Sequence changes in a minibinder against a Sphingomonas DUF4168 protein

The target is a DUF4168 domain-containing protein from an unclassified Sphingomonas.

Target sequence: MAMTKCLIGPAAAFSAVVWPAAIPAQDAPLNPSYSQRDIHQYASALFEILAVRRVADGRLKAAPAAERPLIQRQAQTAMTTILAKHGLDEASFNRITAEVQRRPALRRDVRQQVMREGVGF

Starting binder sequence: MILPAKPADGYLFDLLTRDGASPRAARRLRRFFRRVDRRNPEAPHFTPEERREYREILREIAA

Computed backbone of the complex, before any changes:
Amino acid sequence: MAMTKCLIGPAAAFSAVVWPAAIPAQDAPLNPSYSQRDIHQYASALFEILAVRRVADGRLKAAPAAERPLIQRQAQTAMTTILAKHGLDEASFNRITAEVQRRPALRRDVRQQVMREGVGF
Amino acid sequence: MILPAKPADGYLFDLLTRDGASPRAARRLRRFFRRVDRRNPEAPHFTPEERREYREILREIAA
Repeated sequence: MAMTKCLIGPAAAFSAVVWPAAIPAQDAPLNPSYSQRDIHQYASALFEILAVRRVADGRLKAAPAAERPLIQRQAQTAMTTILAKHGLDEASFNRITAEVQRRPALRRDVRQQVMREGVGF
Repeated sequence: MILPAKPADGYLFDLLTRDGASPRAARRLRRFFRRVDRRNPEAPHFTPEERREYREILREIAA
């Protein structure tokens, strides 16, 4: 059901670009608390990550198959660098992303921060 | 993989609209994202005009 909430995005019909799944096993607390700093770090990183993904997704649509691994590696490297800049790593970022999808109160807090940062595009 | 399941704009759209954006504001945001994508999918930043429109849409969502 949560996936159908994204049907509003026309890019969902063009999700033909398949990213390799690399979700690490995580020993997360059952109900982690996220401070305002955590939310700020996540939202700031998210904007930069989405910009990199947007460019990479566009390039992958046009790329010959032989070029795709390089485009994906370059995007992954850029995103990893962005995460480190904001005090995050792939595991912690993906964990917060999953928590945002399942916890309405956290999602609201992240949305409010994202709206505040919307001027940074 | 970072954000492995969704196209980039789809995640942001869901985050902004899922919990109470009016249908009108959500449609406006969706059209805006599509327009930006058609303009140049390799240009990650909004133009000044796009930033102004985006802010207007966000205010409508927050209303």

All structures and binding effects described here are computed, and would need testing at the bench.

1. V36A trims a valine in the binder's second helix that only grazes target R54. The variant comes out level with its parent, the starting design, in the prediction. A36 makes a backbone hydrogen bond to R54, while binder L3 loses its own to target R53. The valine side chain seems to contribute little here, and the parent stays.

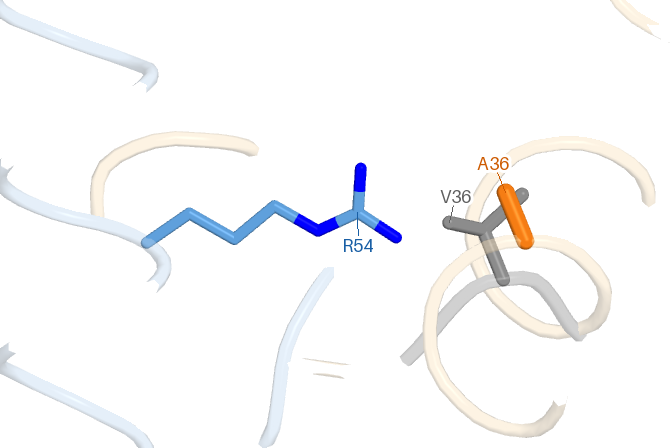
V36A beside target R54, with the old side chain in gray, the new one in orange and target residues in blue. In every panel, a dashed line is a polar contact in that particular model; the text counts only contacts that most of the models share.

2. D19Q removes the charge from an aspartate in the loop after the first helix, where it forms salt bridges with target R107 and R111. The change is predicted to impair binding severely, and the binder can no longer be placed with confidence. Glutamine can hydrogen-bond but cannot offset the arginines' charge, so the carboxylate is probably what matters.

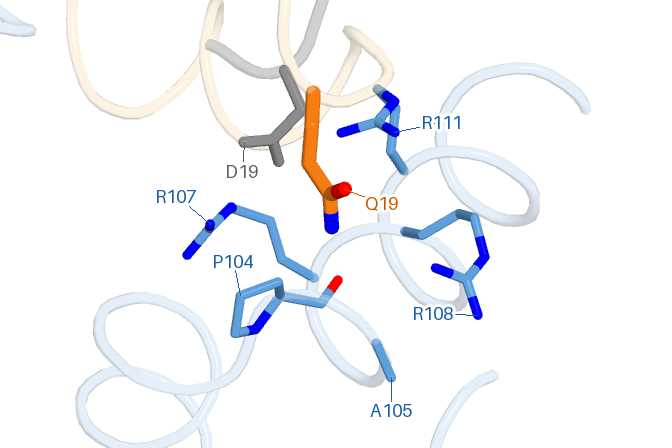
D19Q laid onto the parent's pose, near target R107, R108 and R111.

3. L16I alters the branching of a first-helix leucine that rests against target M115. This variant comes out behind in the prediction. Isoleucine still meets M115, but binder I61 no longer does, and new contacts elsewhere, such as binder L12 with target F47, do not compensate. Branching nearer the backbone may disturb how the first and third helices close around the methionine.

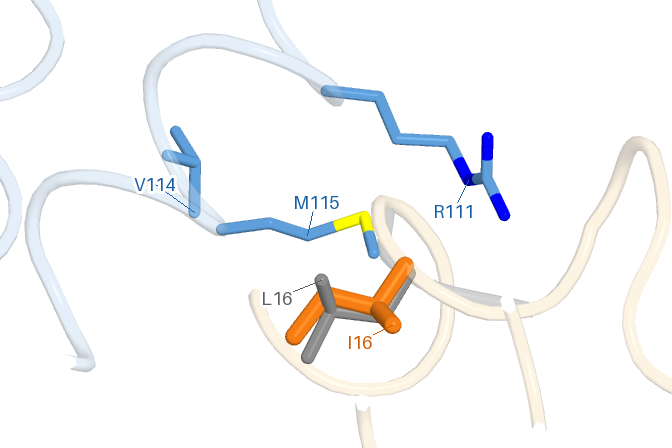
L16I with target R111, V114 and M115.

4. R18P replaces a loop arginine that hydrogen-bonds to the backbone of target Q101 and lies against target R107, despite their like charges. The change is computed to be strongly unfavorable, leaving no reliable bound pose. Proline cannot supply that hydrogen bond, and its ring may also distort the loop that presents binder D19. The variant does not separate these explanations.

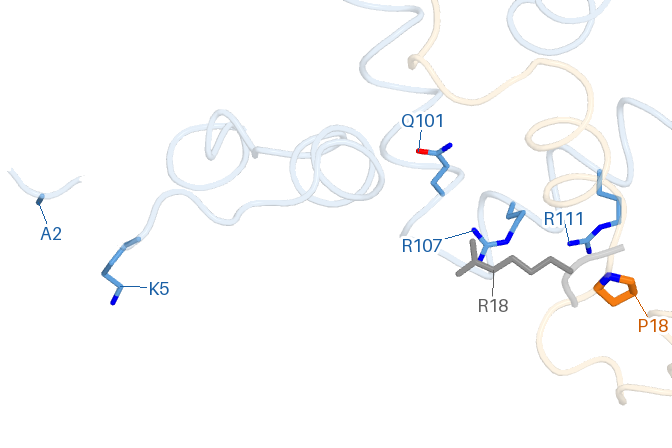
R18P with target Q101, R107 and R111.

5. A43V enlarges an alanine in the loop between the second and third helices, whose backbone hydrogen-bonds to target R54. Predicted binding is essentially unchanged. Valine keeps the bond, and binder P44 adds a backbone bond to the same arginine. A main-chain contact plausibly tolerates either side chain, and the parent is retained.

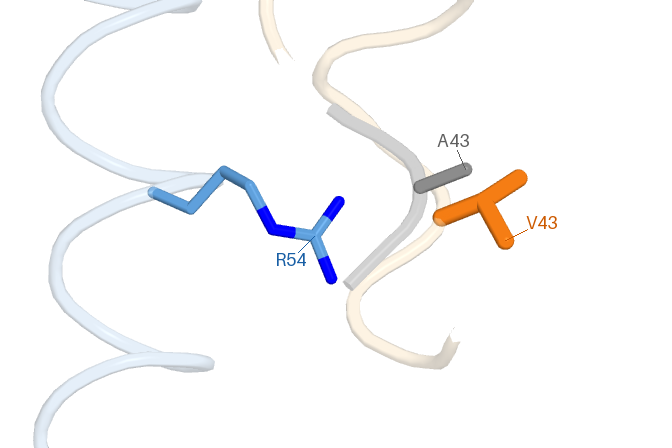
A43V beside target R54.

6. R30K exchanges one basic residue for another in the second helix, where the arginine just brushes target G9 and P10. The change is computed to be neutral and is not kept. Lysine makes no lasting target contact, consistent with a peripheral position. Binder Y11 also loses its contacts with target Y42, L46 and T97 in this model, and it is unclear why that carries no penalty.

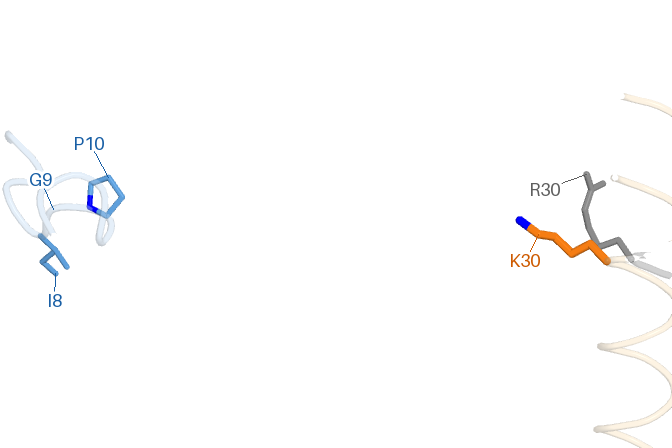
R30K near target I8, G9 and P10.

7. D37Y puts an aromatic ring in place of a second-helix aspartate that pairs with target R54. The variant and the parent come out about even in the prediction, so the parent stands. Tyrosine lies against R54, while binder P44 loses touch with target A51. Contact between the ring and the arginine may make up for the lost salt bridge.

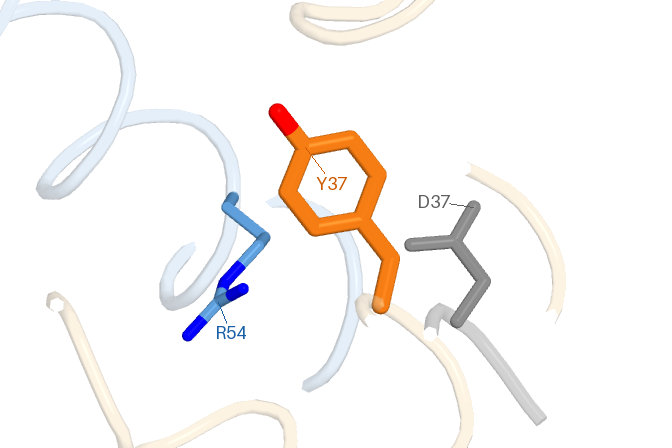
D37Y beside target R54.

8. L3F enlarges a leucine in the binder's N-terminal loop that nestles against target I49 and F93 and makes a backbone hydrogen bond to target R53. No real change in affinity is expected, and the leucine stays. Phenylalanine gives up those interactions and leans on R53 instead. A large nonpolar side chain can apparently find an alternative seat of similar value.

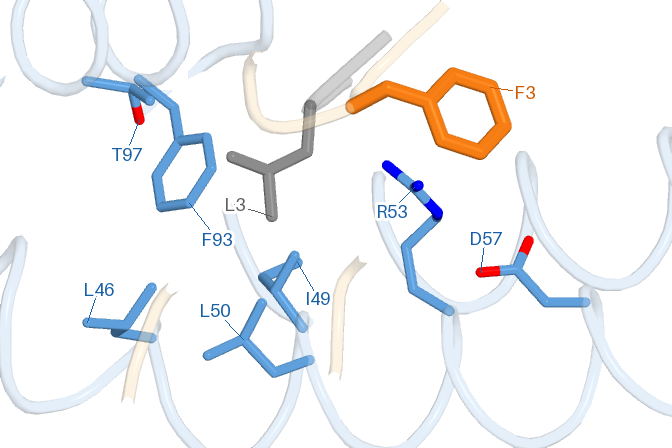
L3F among target I49, R53 and F93.

9. L15E introduces a charge into the first helix, where the leucine sits against target V110 and R111. The change is expected to reduce affinity sharply, and no dependable pose emerges. The nearby arginine might seem to invite an acid, but the leucine probably contacts its aliphatic stem along with the valine. Burying a carboxylate there would be costly.

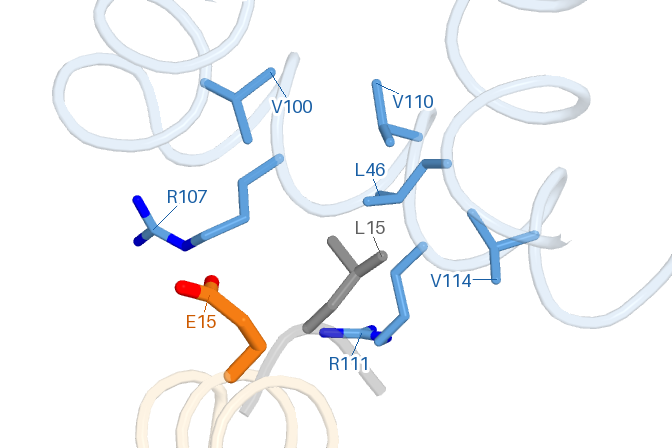
L15E among target V100, R107, V110, R111 and V114.

10. P7S replaces the proline just before the first helix, which has only glancing contact with target R53 and D57. The change is predicted to improve binding substantially, and this variant becomes the parent. Serine touches those residues just as lightly, and the new contacts appear earlier in the chain. Binder I2 reaches target T80, P4 meets target N94, and the A5 backbone bonds to R53, although binder R55 slips off target V119. Removing the proline ring likely frees the N-terminal loop to settle more closely on the target.

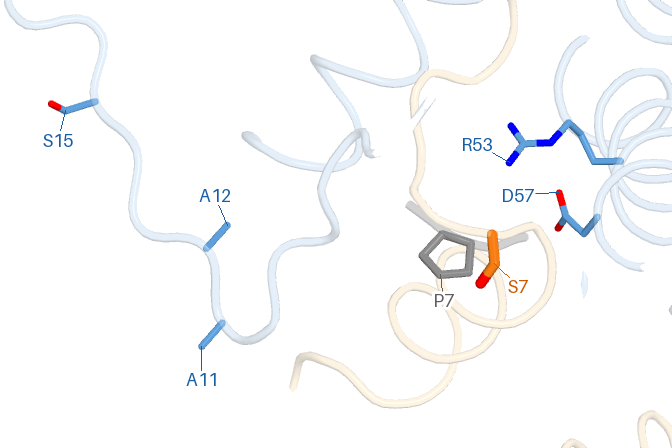
P7S near target R53 and D57.

11. L3Q puts a polar side chain at the loop leucine, which in the new parent contacts target I49 and F93 and makes backbone bonds to target R53 and N94. The variant comes out far behind in the prediction. Only the N94 bond survives, and binder I2 loses its hold on target Q76 and T80. Since phenylalanine was tolerated in the earlier parent, the requirement may be nonpolar bulk more than an exact fit to I49 and F93.

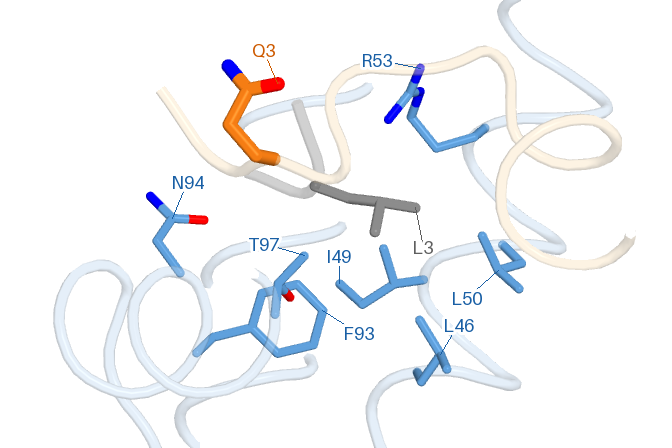
L3Q among target I49, R53, F93 and N94.

12. Y11V shortens a first-helix tyrosine that hydrogen-bonds to target Y42 and lies against target L46 and T97. This is computed to be highly unfavorable. Valine contacts target L50 instead, and the N-terminal loop loses contacts with target Q76, T80 and N94, despite gains by the third helix at target G118 and V119. Valine probably leaves the tyrosine's space unfilled, and it also suits a helix poorly. The hydrogen bond alone is an unlikely explanation, since R30K lost it without penalty.

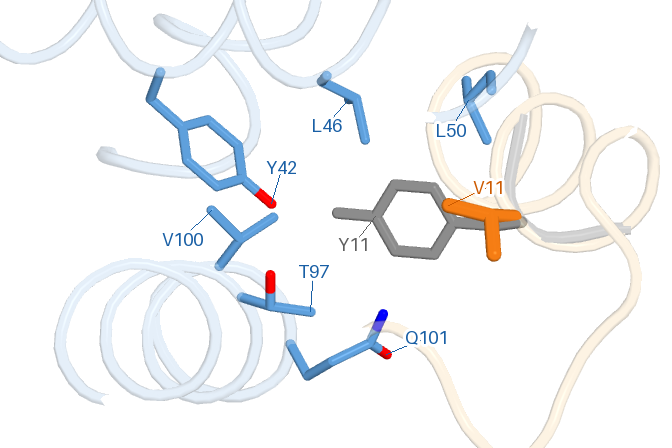
Y11V among target Y42, L46, L50 and T97.

13. V36A is now made alongside P7S, with the valine again only skimming target R54. Here it is expected to enhance affinity, and the variant becomes the parent. Alanine has no steady target contact, but binder Y11 gains one with target Q101. The effect is presumably indirect, perhaps through alanine's greater helix propensity. The contacts do not explain why the same change was neutral before P7S.

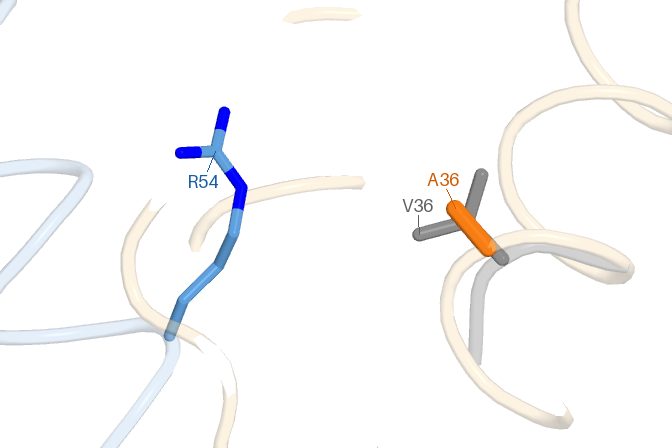
V36A in the P7S parent, beside target R54.

14. K6Y places an aromatic residue in the N-terminal loop, where the lysine now has only marginal contact with target R53. The change is predicted to impair binding. Tyrosine rests against and hydrogen-bonds to target Q101, and its backbone bonds to R53. However, despite other gains along the loop, binder I2, L3 and P4 lose contact with target T80, I49 and N94, respectively. The ring seems to draw the loop out of a more favorable arrangement.

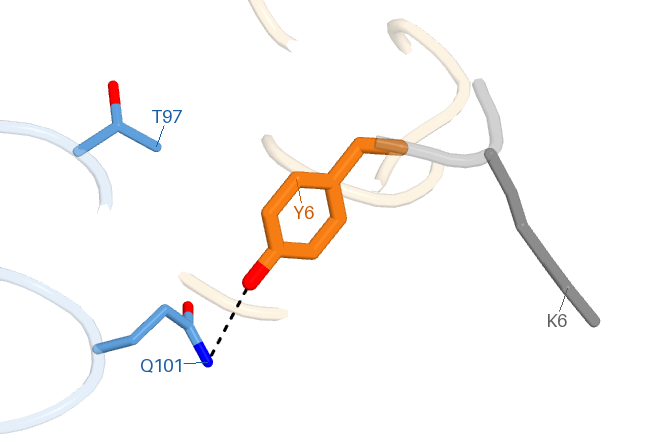
K6Y with target T97 and Q101.

15. E42D shortens a glutamate in the loop after the second helix, which lies along target G58 and R59 and forms a salt bridge with R59. The variant comes out behind the parent in the prediction. Aspartate keeps the salt bridge but loses the close packing, which suggests that the extra methylene matters as well as the charge.

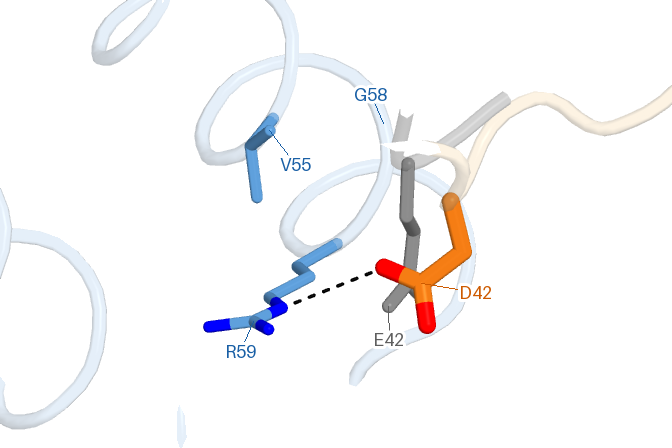
E42D with target V55, G58 and R59.

16. D9F replaces an aspartate near the start of the first helix that, in this parent, forms a salt bridge with target R54. The change is computed to be unfavorable. Phenylalanine lies against R54, and the binder's N40 backbone bonds to it. Binder D37 switches its salt bridge from target K61 to R54, and Y11 loses target Q101. The ring apparently cannot replace the charge here, since another acid takes over at the cost of its own partner.

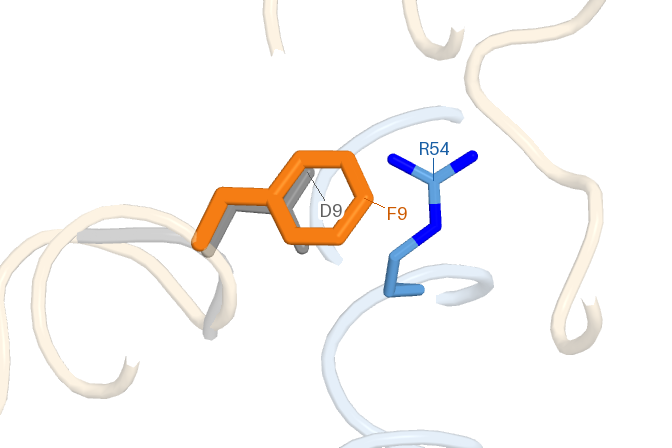
D9F beside target R54.

The best design carries P7S and V36A, and is predicted to bind far better than the starting design, with a confidently modelled interface.

Final binder sequence: MILPAKSADGYLFDLLTRDGASPRAARRLRRFFRRADRRNPEAPHFTPEERREYREILREIAA

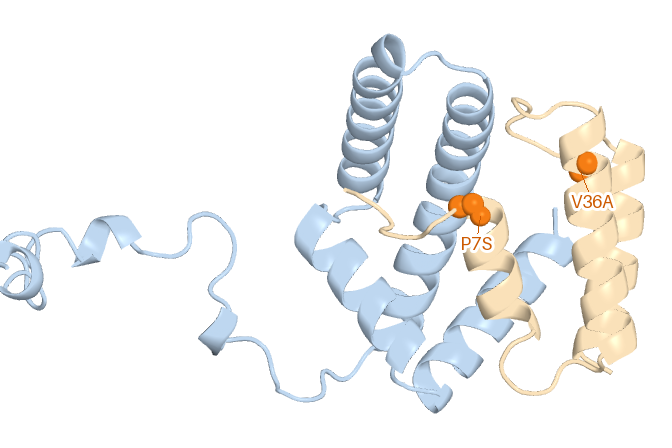
The final complex, with the target in pale blue, the binder in pale orange and side chains that differ from the start as orange spheres.

The predictions favor a binder that lays its N-terminal loop closely against the target's helices. There, binder I2 and L3 cover target I49 and F93, while the backbone bonds to target R53 and N94. Position 3 prefers nonpolar bulk, position 7 does better with serine than proline, and tyrosine at position 6 is best avoided. Once S7 is present, alanine is favored over valine at position 36.

Along the first helix, the models favor tyrosine at position 11 near target Y42, L46 and T97, leucine at 15 against target V110 and R111, and leucine over isoleucine at 16 against target M115. Shrinking position 11 to valine or placing an acid at 15 carries a large predicted cost.

The target's arginines favor well-placed acids: binder D19 for R107 and R111, D9 for R54, and the longer E42 for R59. Neutralizing D19 or putting proline beside it at position 18 is strongly disfavored. Binder positions 30, 37 and 43 appear more forgiving, at least for the changes tried in the starting design.